Scientist: Our target is a HicA family toxin from Candidatus Paceibacterota, and the site is chemically mixed. Arginines and lysines sit beside greasy side chains, with polar loops around them. A binder has to answer the positive charge without giving up nonpolar contact or leaving polar groups unpaired. How does an antibody Fv manage all that?

Colleague: We can go through the replacements one at a time, each set against the best design so far, the baseline. Every structure and every effect on binding here is a computed estimate, and none has been tested in the laboratory. Residues are numbered straight along each chain.

Target sequence: MGNLPRKRKKILAVLECLGFVLDVGTGRGGHYKYRHPSRVPIVDNQRPFIMVPRHDFEHGNLHQIIERELMCFGFSKKEIKDCC

Starting design, heavy and light chains: VH: QVQLQQPGAELVMPGASVKLSCKASGYTFTNSFMHWVKQRPGEGLEWIGEIFVVLGWTNDNQKFKGKATLTVDKSSSTAYMQLSSLTSEDSAVYYCAREQMGEHFTLAMDYWGQGTSVTVSS VL: DIQMTQSPSSLSASLGGKVTITCKASQDIDDSLAWYQHKPGKGPRLLIHYADTLFPGIPSRFSGSGSGRDYSFSISNLEPVDIATYYCLQVDDPWTFGAGTKLELK

Scientist: The first design pairs two light-chain replacements, S32D and P94A. Ser32, in CDR-L1, hydrogen-bonds to target Gln64, while Pro94, in CDR-L3, only grazes target Met1. Which way does predicted binding move?

Colleague: Sharply downward, so the starting design stays the baseline. The model doesn't place this variant reliably, so there are no new contacts to read. Trading a small neutral hydroxyl for a negative charge may be part of the problem, but P94A changes too, and the two can't be separated.

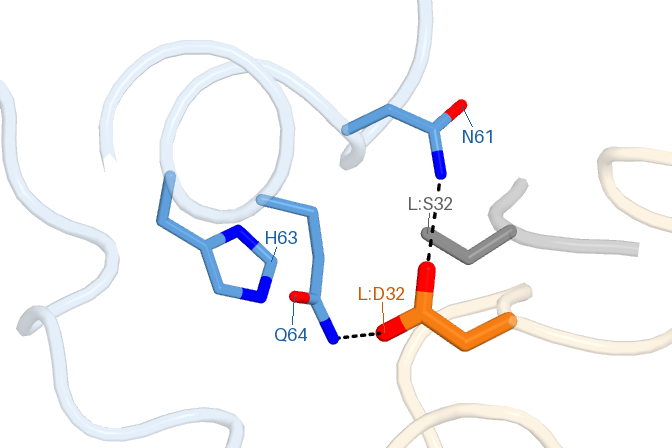
Light S32D, with the old side chain in gray, the new one in orange and target residues Asn61, His63 and Gln64 in blue. Dashes in these pictures mark polar contacts in a single prediction; some don't hold up in repeat predictions, and the text doesn't count them.

Scientist: Next is light V91L, alone. Val91, in CDR-L3, gives a backbone hydrogen bond to target Gln64. Does the larger side chain sacrifice binding strength?

Colleague: No, predicted strength is about the same, and the baseline stands. Leu91 keeps the backbone hydrogen bond to Gln64, which probably explains the tolerance, since that bond doesn't depend on the side chain. Elsewhere contacts are traded: heavy Asn31 loses its hydrogen bond to the Asp44 side chain, for instance, while light Asp92 gains one to His63.

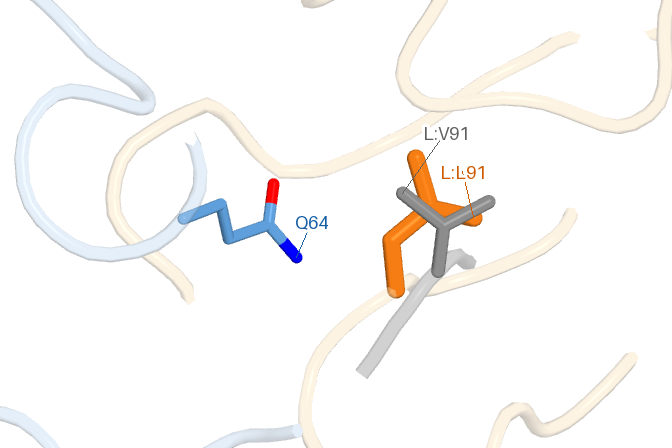
Light V91L, shown with target residue Gln64.

Scientist: Now heavy G102E with light D28Q. Gly102, in CDR-H3, lightly brushes target Val43, Asn45, Gln46 and Cys72. Asp28, in CDR-L1, makes a backbone hydrogen bond to target Arg6. True or false: this design is predicted to bind less tightly than the baseline?

Colleague: False; the two come out roughly equal, and the baseline is unchanged. Glu102 has only a slight contact with Asn45, and Gln28 only a slight one with Arg6. Heavy Glu50 loses its salt bridge to Lys77 and heavy Glu103 its backbone pairing with Asn45, so the contacts alone don't explain why the result holds level.

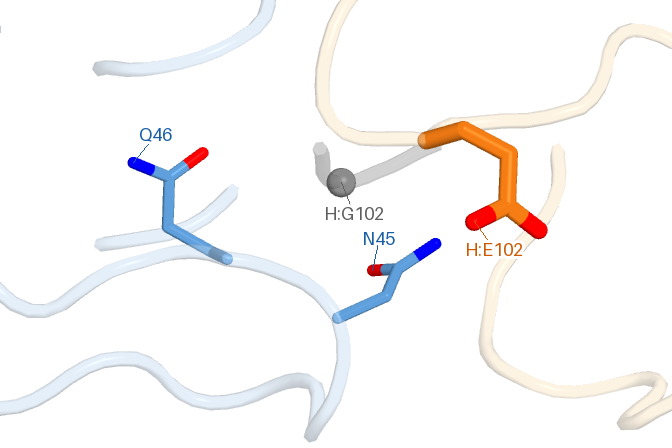
Heavy G102E, shown with target residues Asn45 and Gln46.

Scientist: Heavy F105M comes by itself. Phe105, in CDR-H3, lies against target Arg68, Glu69 and Cys72. What direction does binding take?

Colleague: Upward: the model predicts better binding, and this design becomes the baseline. Met105 still covers Arg68 and Glu69, gives up Cys72 and picks up Ile65. A plausible reason is that methionine's flexible, nonpolar chain suits this mixed surface better than a rigid ring.

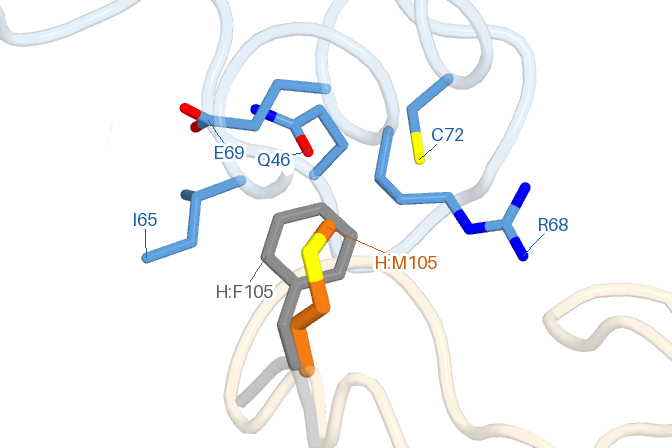
Heavy F105M, shown with target residues Gln46, Ile65, Arg68, Glu69 and Cys72.

Scientist: On that baseline, heavy E103F joins light D31S. Glu103, in CDR-H3, pairs backbone to backbone with target Asn45. Asp31, in CDR-L1, has slight contact with Glu58, Gly60 and Asn61. Is strength sacrificed?

Colleague: No, it is predicted to hold about level, so the baseline stays. Phe103 keeps the backbone pairing with Asn45 and adds contact with Arg47, while Ser31 is only near His59. The retained pairing likely matters more than the side chain's charge, though two changes together could also mask opposing effects.

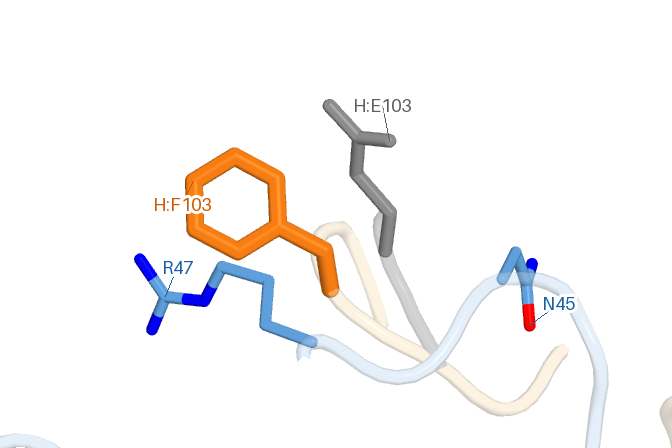
Heavy E103F, shown with target residues Asn45 and Arg47.

Scientist: Heavy N31M is another single replacement. Asn31, in CDR-H1, touches target Val43 and hydrogen-bonds to Asp44 twice, at its backbone and at its side chain. True or false: the methionine variant binds less tightly than the baseline?

Colleague: True, and by a large predicted margin, so the baseline remains. Met31 rests against Val43 and Asn45, but both hydrogen bonds to Asp44 are gone. The likely reason is that a nonpolar side chain can't satisfy a polar, charged partner.

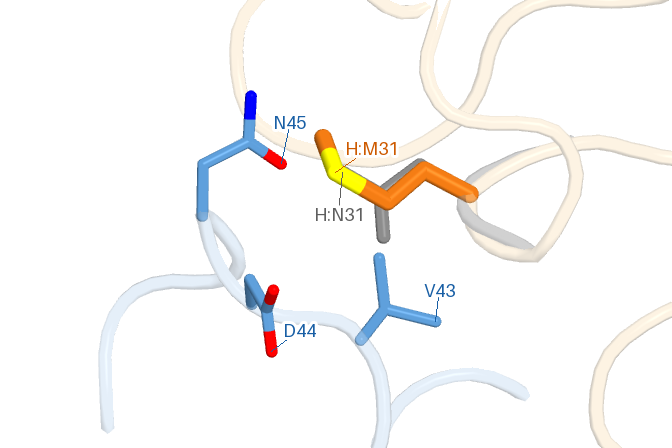
Heavy N31M, shown with target residues Val43, Asp44 and Asn45.

Scientist: Then heavy F33Y plus light D93K. Phe33, in CDR-H1, covers target Arg68 and Met71; Asp93, in CDR-L3, sits against Met1. Where does binding go?

Colleague: Downward, a plain predicted loss, and the baseline is kept. Tyr33 gains a hydrogen bond to Arg68 but loses Met71, and Lys93 has no stable target contact. Putting a positive charge where an acid stood, against such a basic site, may well hurt, but the pair doesn't show which replacement is responsible.

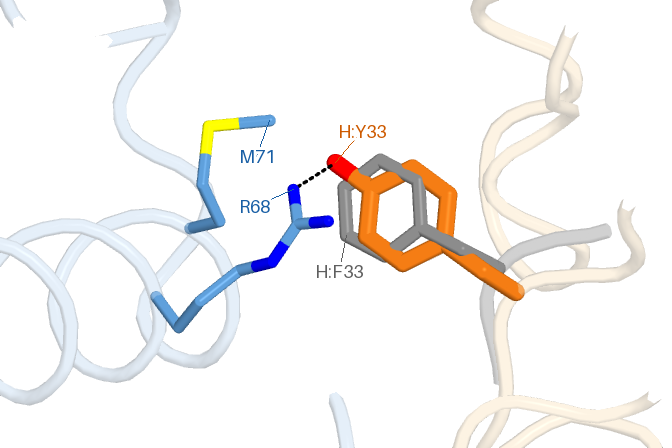
Heavy F33Y, shown with target residues Arg68 and Met71.

Scientist: The next two look conservative: heavy F52Y and heavy E99D. Phe52, in CDR-H2, fills against target Ile42, Val43 and Met71. Glu99, in CDR-H3, forms a salt bridge with Arg68. Do they sacrifice strength?

Colleague: Yes, heavily, by prediction; the baseline stands. The modelled pose is too uncertain to give new contacts. Tyrosine brings a polar hydroxyl to a nonpolar patch, and aspartate is shorter than glutamate, so either could contribute, but nothing here separates them.

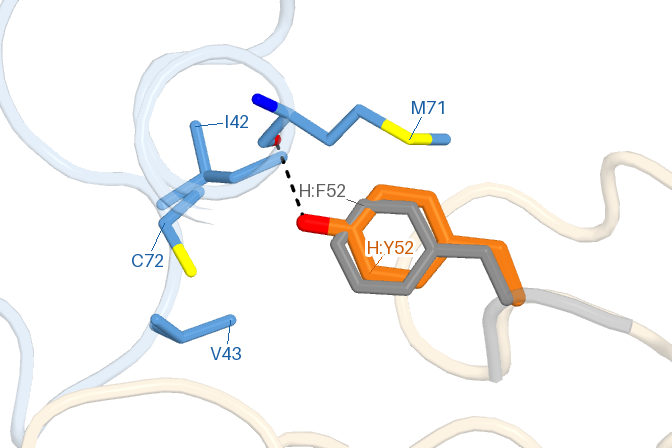
Heavy F52Y, shown with target residues Ile42, Val43, Met71 and Cys72.

Scientist: Heavy N31L and heavy M105W come together. Asn31 still holds Asp44 through its two hydrogen bonds and touches Val43, and Met105 covers Ile65, Arg68 and Glu69. True or false: this design binds less tightly than the baseline?

Colleague: True, with a large predicted drop, and the baseline is untouched. Again there is no dependable placement. Leucine can't replace asparagine's hydrogen bonds, which agrees with the N31M result, so that is the likelier contributor; how much the bulky tryptophan adds is unknown.

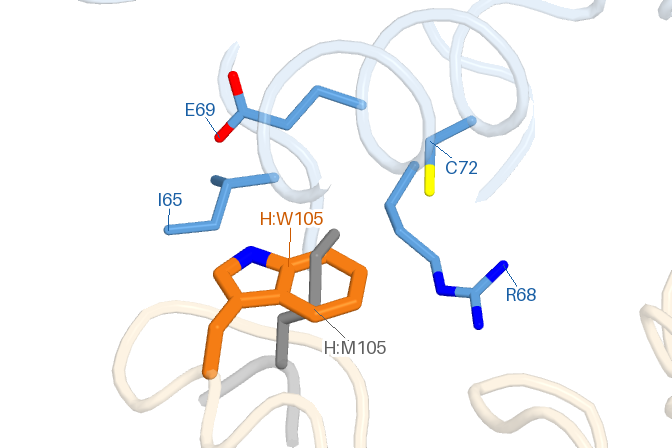
Heavy M105W, shown with target residues Ile65, Arg68, Glu69 and Cys72.

Scientist: Heavy M101R is paired with light D28Y. Met101, in CDR-H3, lies on target Arg68 and Cys72 and gives a backbone hydrogen bond to Asn45. Asp28 has slight contact with Arg6. What happens to binding?

Colleague: It deteriorates badly in the prediction, and the baseline stays. Arg101 still touches Arg68 and Cys72, but its positive charge now sits near Arg68's, and the hydrogen bond to Asn45 is lost. Tyr28 does gain a backbone hydrogen bond to Arg6. Charge repulsion at Arg68 is the likely cause, though D28Y isn't tested separately.

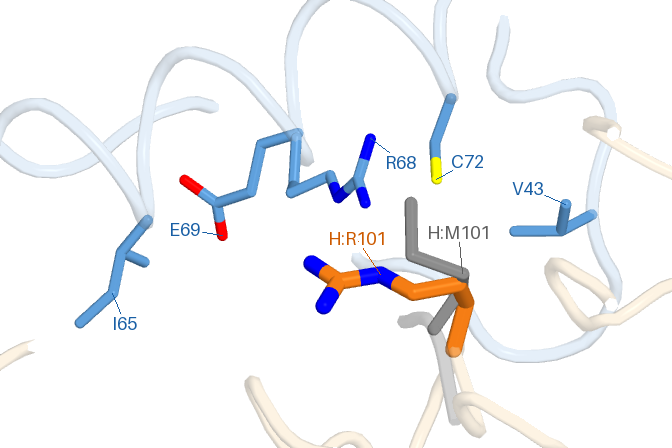
Heavy M101R, shown with target residues Val43, Ile65, Arg68, Glu69 and Cys72.

Scientist: Two neighbours in CDR-L3 change next, light V91T and light D92G. Val91 makes its backbone hydrogen bond to Gln64. Asp92 hydrogen-bonds to the backbone of target Gly2 and forms a salt bridge with Arg6. Does removing that acid sacrifice strength?

Colleague: No, predicted strength improves, and this design is the new baseline. Thr91 keeps the bond to Gln64, and Gly92 merely skims Met1. Neighbouring Asp93 gains a salt bridge to Lys77, which may offset the lost charge pairing, but the contacts don't fully account for the gain or divide it between the two replacements.

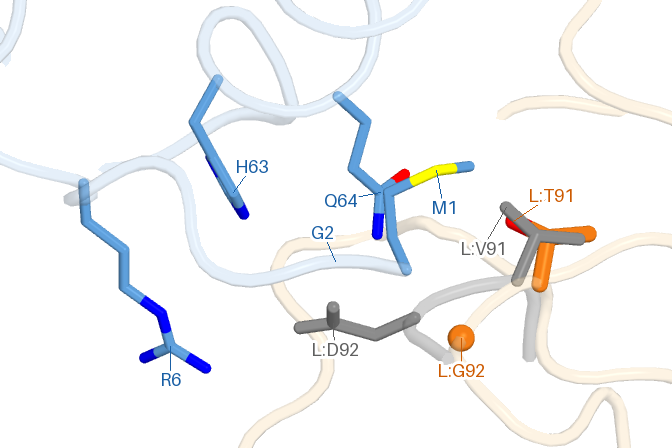
Light V91T and D92G, shown with target residues Met1, Gly2, Arg6, His63 and Gln64.

Scientist: Heavy M101V goes with light Y50F. Met101 lies on Arg68 and Cys72, and Tyr50, in CDR-L2, sits against Asn61. True or false: the variant binds less tightly than the baseline?

Colleague: False; binding is predicted to be roughly equal, and the baseline carries on. Val101 keeps Cys72, loses Arg68 and makes a backbone hydrogen bond to Asn45. Phe50 still covers Asn61. Both positions keep a nonpolar or aromatic surface, which probably explains the tolerance.

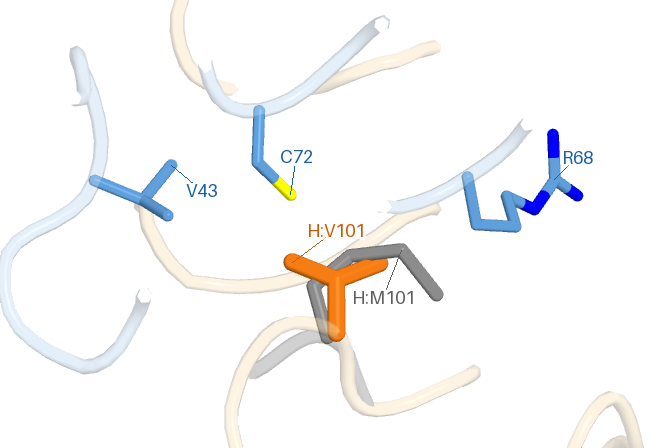
Heavy M101V, shown with target residues Val43, Arg68 and Cys72.

Scientist: Light S32K and light D93L follow. Ser32 hydrogen-bonds to Gln64; Asp93 touches Met1 and holds Lys77 in a salt bridge. Which direction now?

Colleague: Strongly downward, by prediction, so the baseline remains. Lys32 lies against Gln64 without the hydrogen bond, and Leu93 just reaches Met1. The salt bridges to Lys77 from both light Asp93 and heavy Glu50 disappear. Losing negative charge opposite a lysine is a likely cause, but S32K may share the blame.

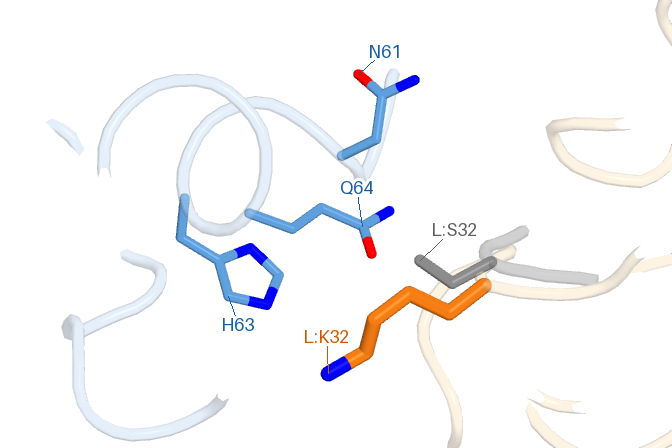
Light S32K, shown with target residues Asn61, His63 and Gln64.

Scientist: Two CDR-H3 residues are trimmed together, heavy E103V and heavy L107V. Glu103 sits against Asn45, and Leu107 covers Gln64, Ile65 and Arg68. Is strength sacrificed?

Colleague: Yes, there is a plain predicted loss, and the baseline stands. Val103 has only a glancing contact with Asn45, and Val107 keeps Gln64 and Ile65 but loses Arg68. The smaller side chains probably cover less of the target, though the shares can't be assigned.

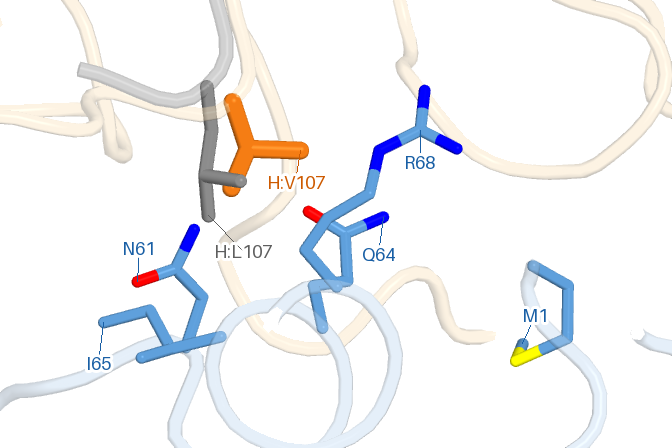
Heavy L107V, shown with target residues Met1, Asn61, Gln64, Ile65 and Arg68.

Scientist: Heavy W57L is combined with heavy M101D. Trp57, in CDR-H2, spreads over target Gly74, Phe75 and Ser76, and Met101 lies on Arg68 and Cys72. True or false: this one binds less tightly than the baseline?

Colleague: True, by a large predicted margin, and the baseline holds. The model gives no trustworthy contacts for either new residue. Leucine lacks tryptophan's broad aromatic surface, which may matter against Phe75, but M101D clouds the reading.

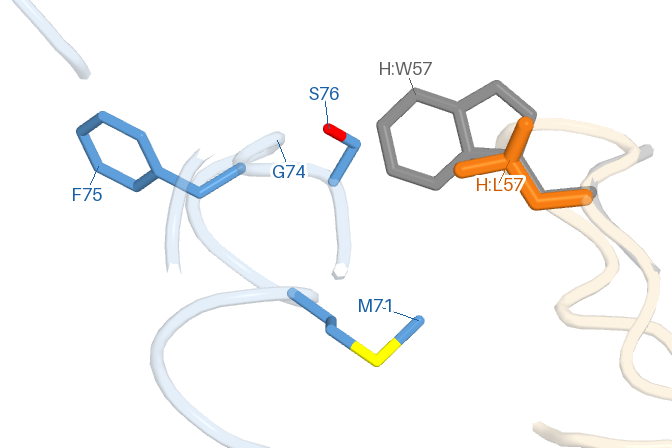
Heavy W57L, laid onto the earlier design's pose, with target residues Met71, Gly74, Phe75 and Ser76.

Scientist: Now heavy L55V with light D30Y. Leu55, in CDR-H2, rests on Ile42. Asp30, in CDR-L1, touches Arg6 and His63 and makes a salt bridge with Arg6. How does binding shift?

Colleague: Upward: predicted binding improves, and this design becomes the baseline. Val55 has only marginal contact with Ile42, while Tyr30 still covers Arg6 and His63 without the salt bridge. An aromatic ring can pack well against both, which may compensate for the lost charge pair, but the gain belongs to the two replacements jointly.

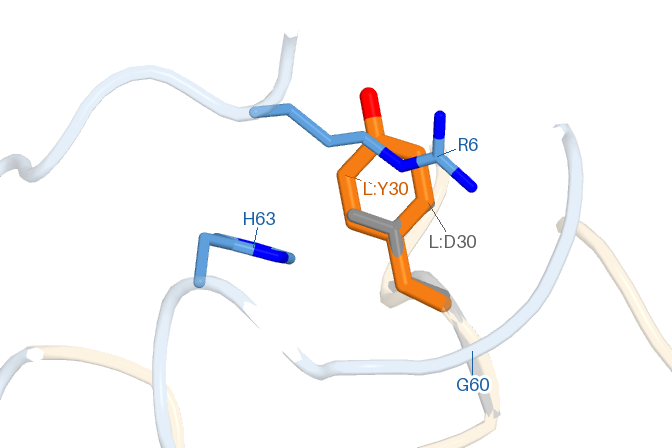
Light D30Y, shown with target residues Arg6, Gly60 and His63.

Scientist: So which design finishes on top?

Colleague: That one. It carries heavy F105M and L55V with light V91T, D92G and D30Y, and it is predicted to bind far better than the starting design.

Best design, heavy and light chains: VH: QVQLQQPGAELVMPGASVKLSCKASGYTFTNSFMHWVKQRPGEGLEWIGEIFVVVGWTNDNQKFKGKATLTVDKSSSTAYMQLSSLTSEDSAVYYCAREQMGEHMTLAMDYWGQGTSVTVSS VL: DIQMTQSPSSLSASLGGKVTITCKASQDIYDSLAWYQHKPGKGPRLLIHYADTLFPGIPSRFSGSGSGRDYSFSISNLEPVDIATYYCLQTGDPWTFGAGTKLELK

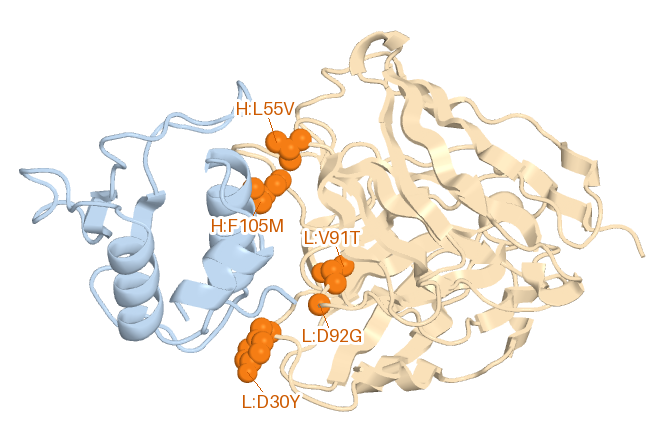
The whole final complex, with the target in pale blue, the binder in pale orange and the side chains that differ from the start as orange spheres.

Scientist: What does this target want from a binder, then?

Colleague: The predictions favor a polar side chain at heavy 31, where Asn31 hydrogen-bonds to Asp44; methionine there costs a lot on its own. At heavy 105 they favor flexible, nonpolar methionine over phenylalanine, against Ile65 and Arg68. Those are the two clearest lessons, because single replacements isolate them.

Scientist: And the less certain ones?

Colleague: Heavy 101 seems to want an uncharged, nonpolar side chain near Arg68 and Cys72: valine is tolerated, while the designs with arginine or aspartate fall sharply, each alongside another change. Light 93 seems to want an acid for Lys77, since lysine and leucine both appear in losing pairs. Light Ser32 is best left small and neutral, with the same caveat. Keeping heavy Phe33, Phe52, Trp57, Glu99 and Leu107 is the cautious choice, though their losses all come from paired replacements.

Scientist: Where is there freedom?

Colleague: Light 91 works through its backbone, so leucine is tolerated, and threonine appears in an improved pair. Light 30 accepts tyrosine against Arg6 and His63, alongside valine at heavy 55. What to avoid is added positive charge facing Arg68 or Lys77, and a greasy side chain where Asp44 needs a hydrogen-bonding partner.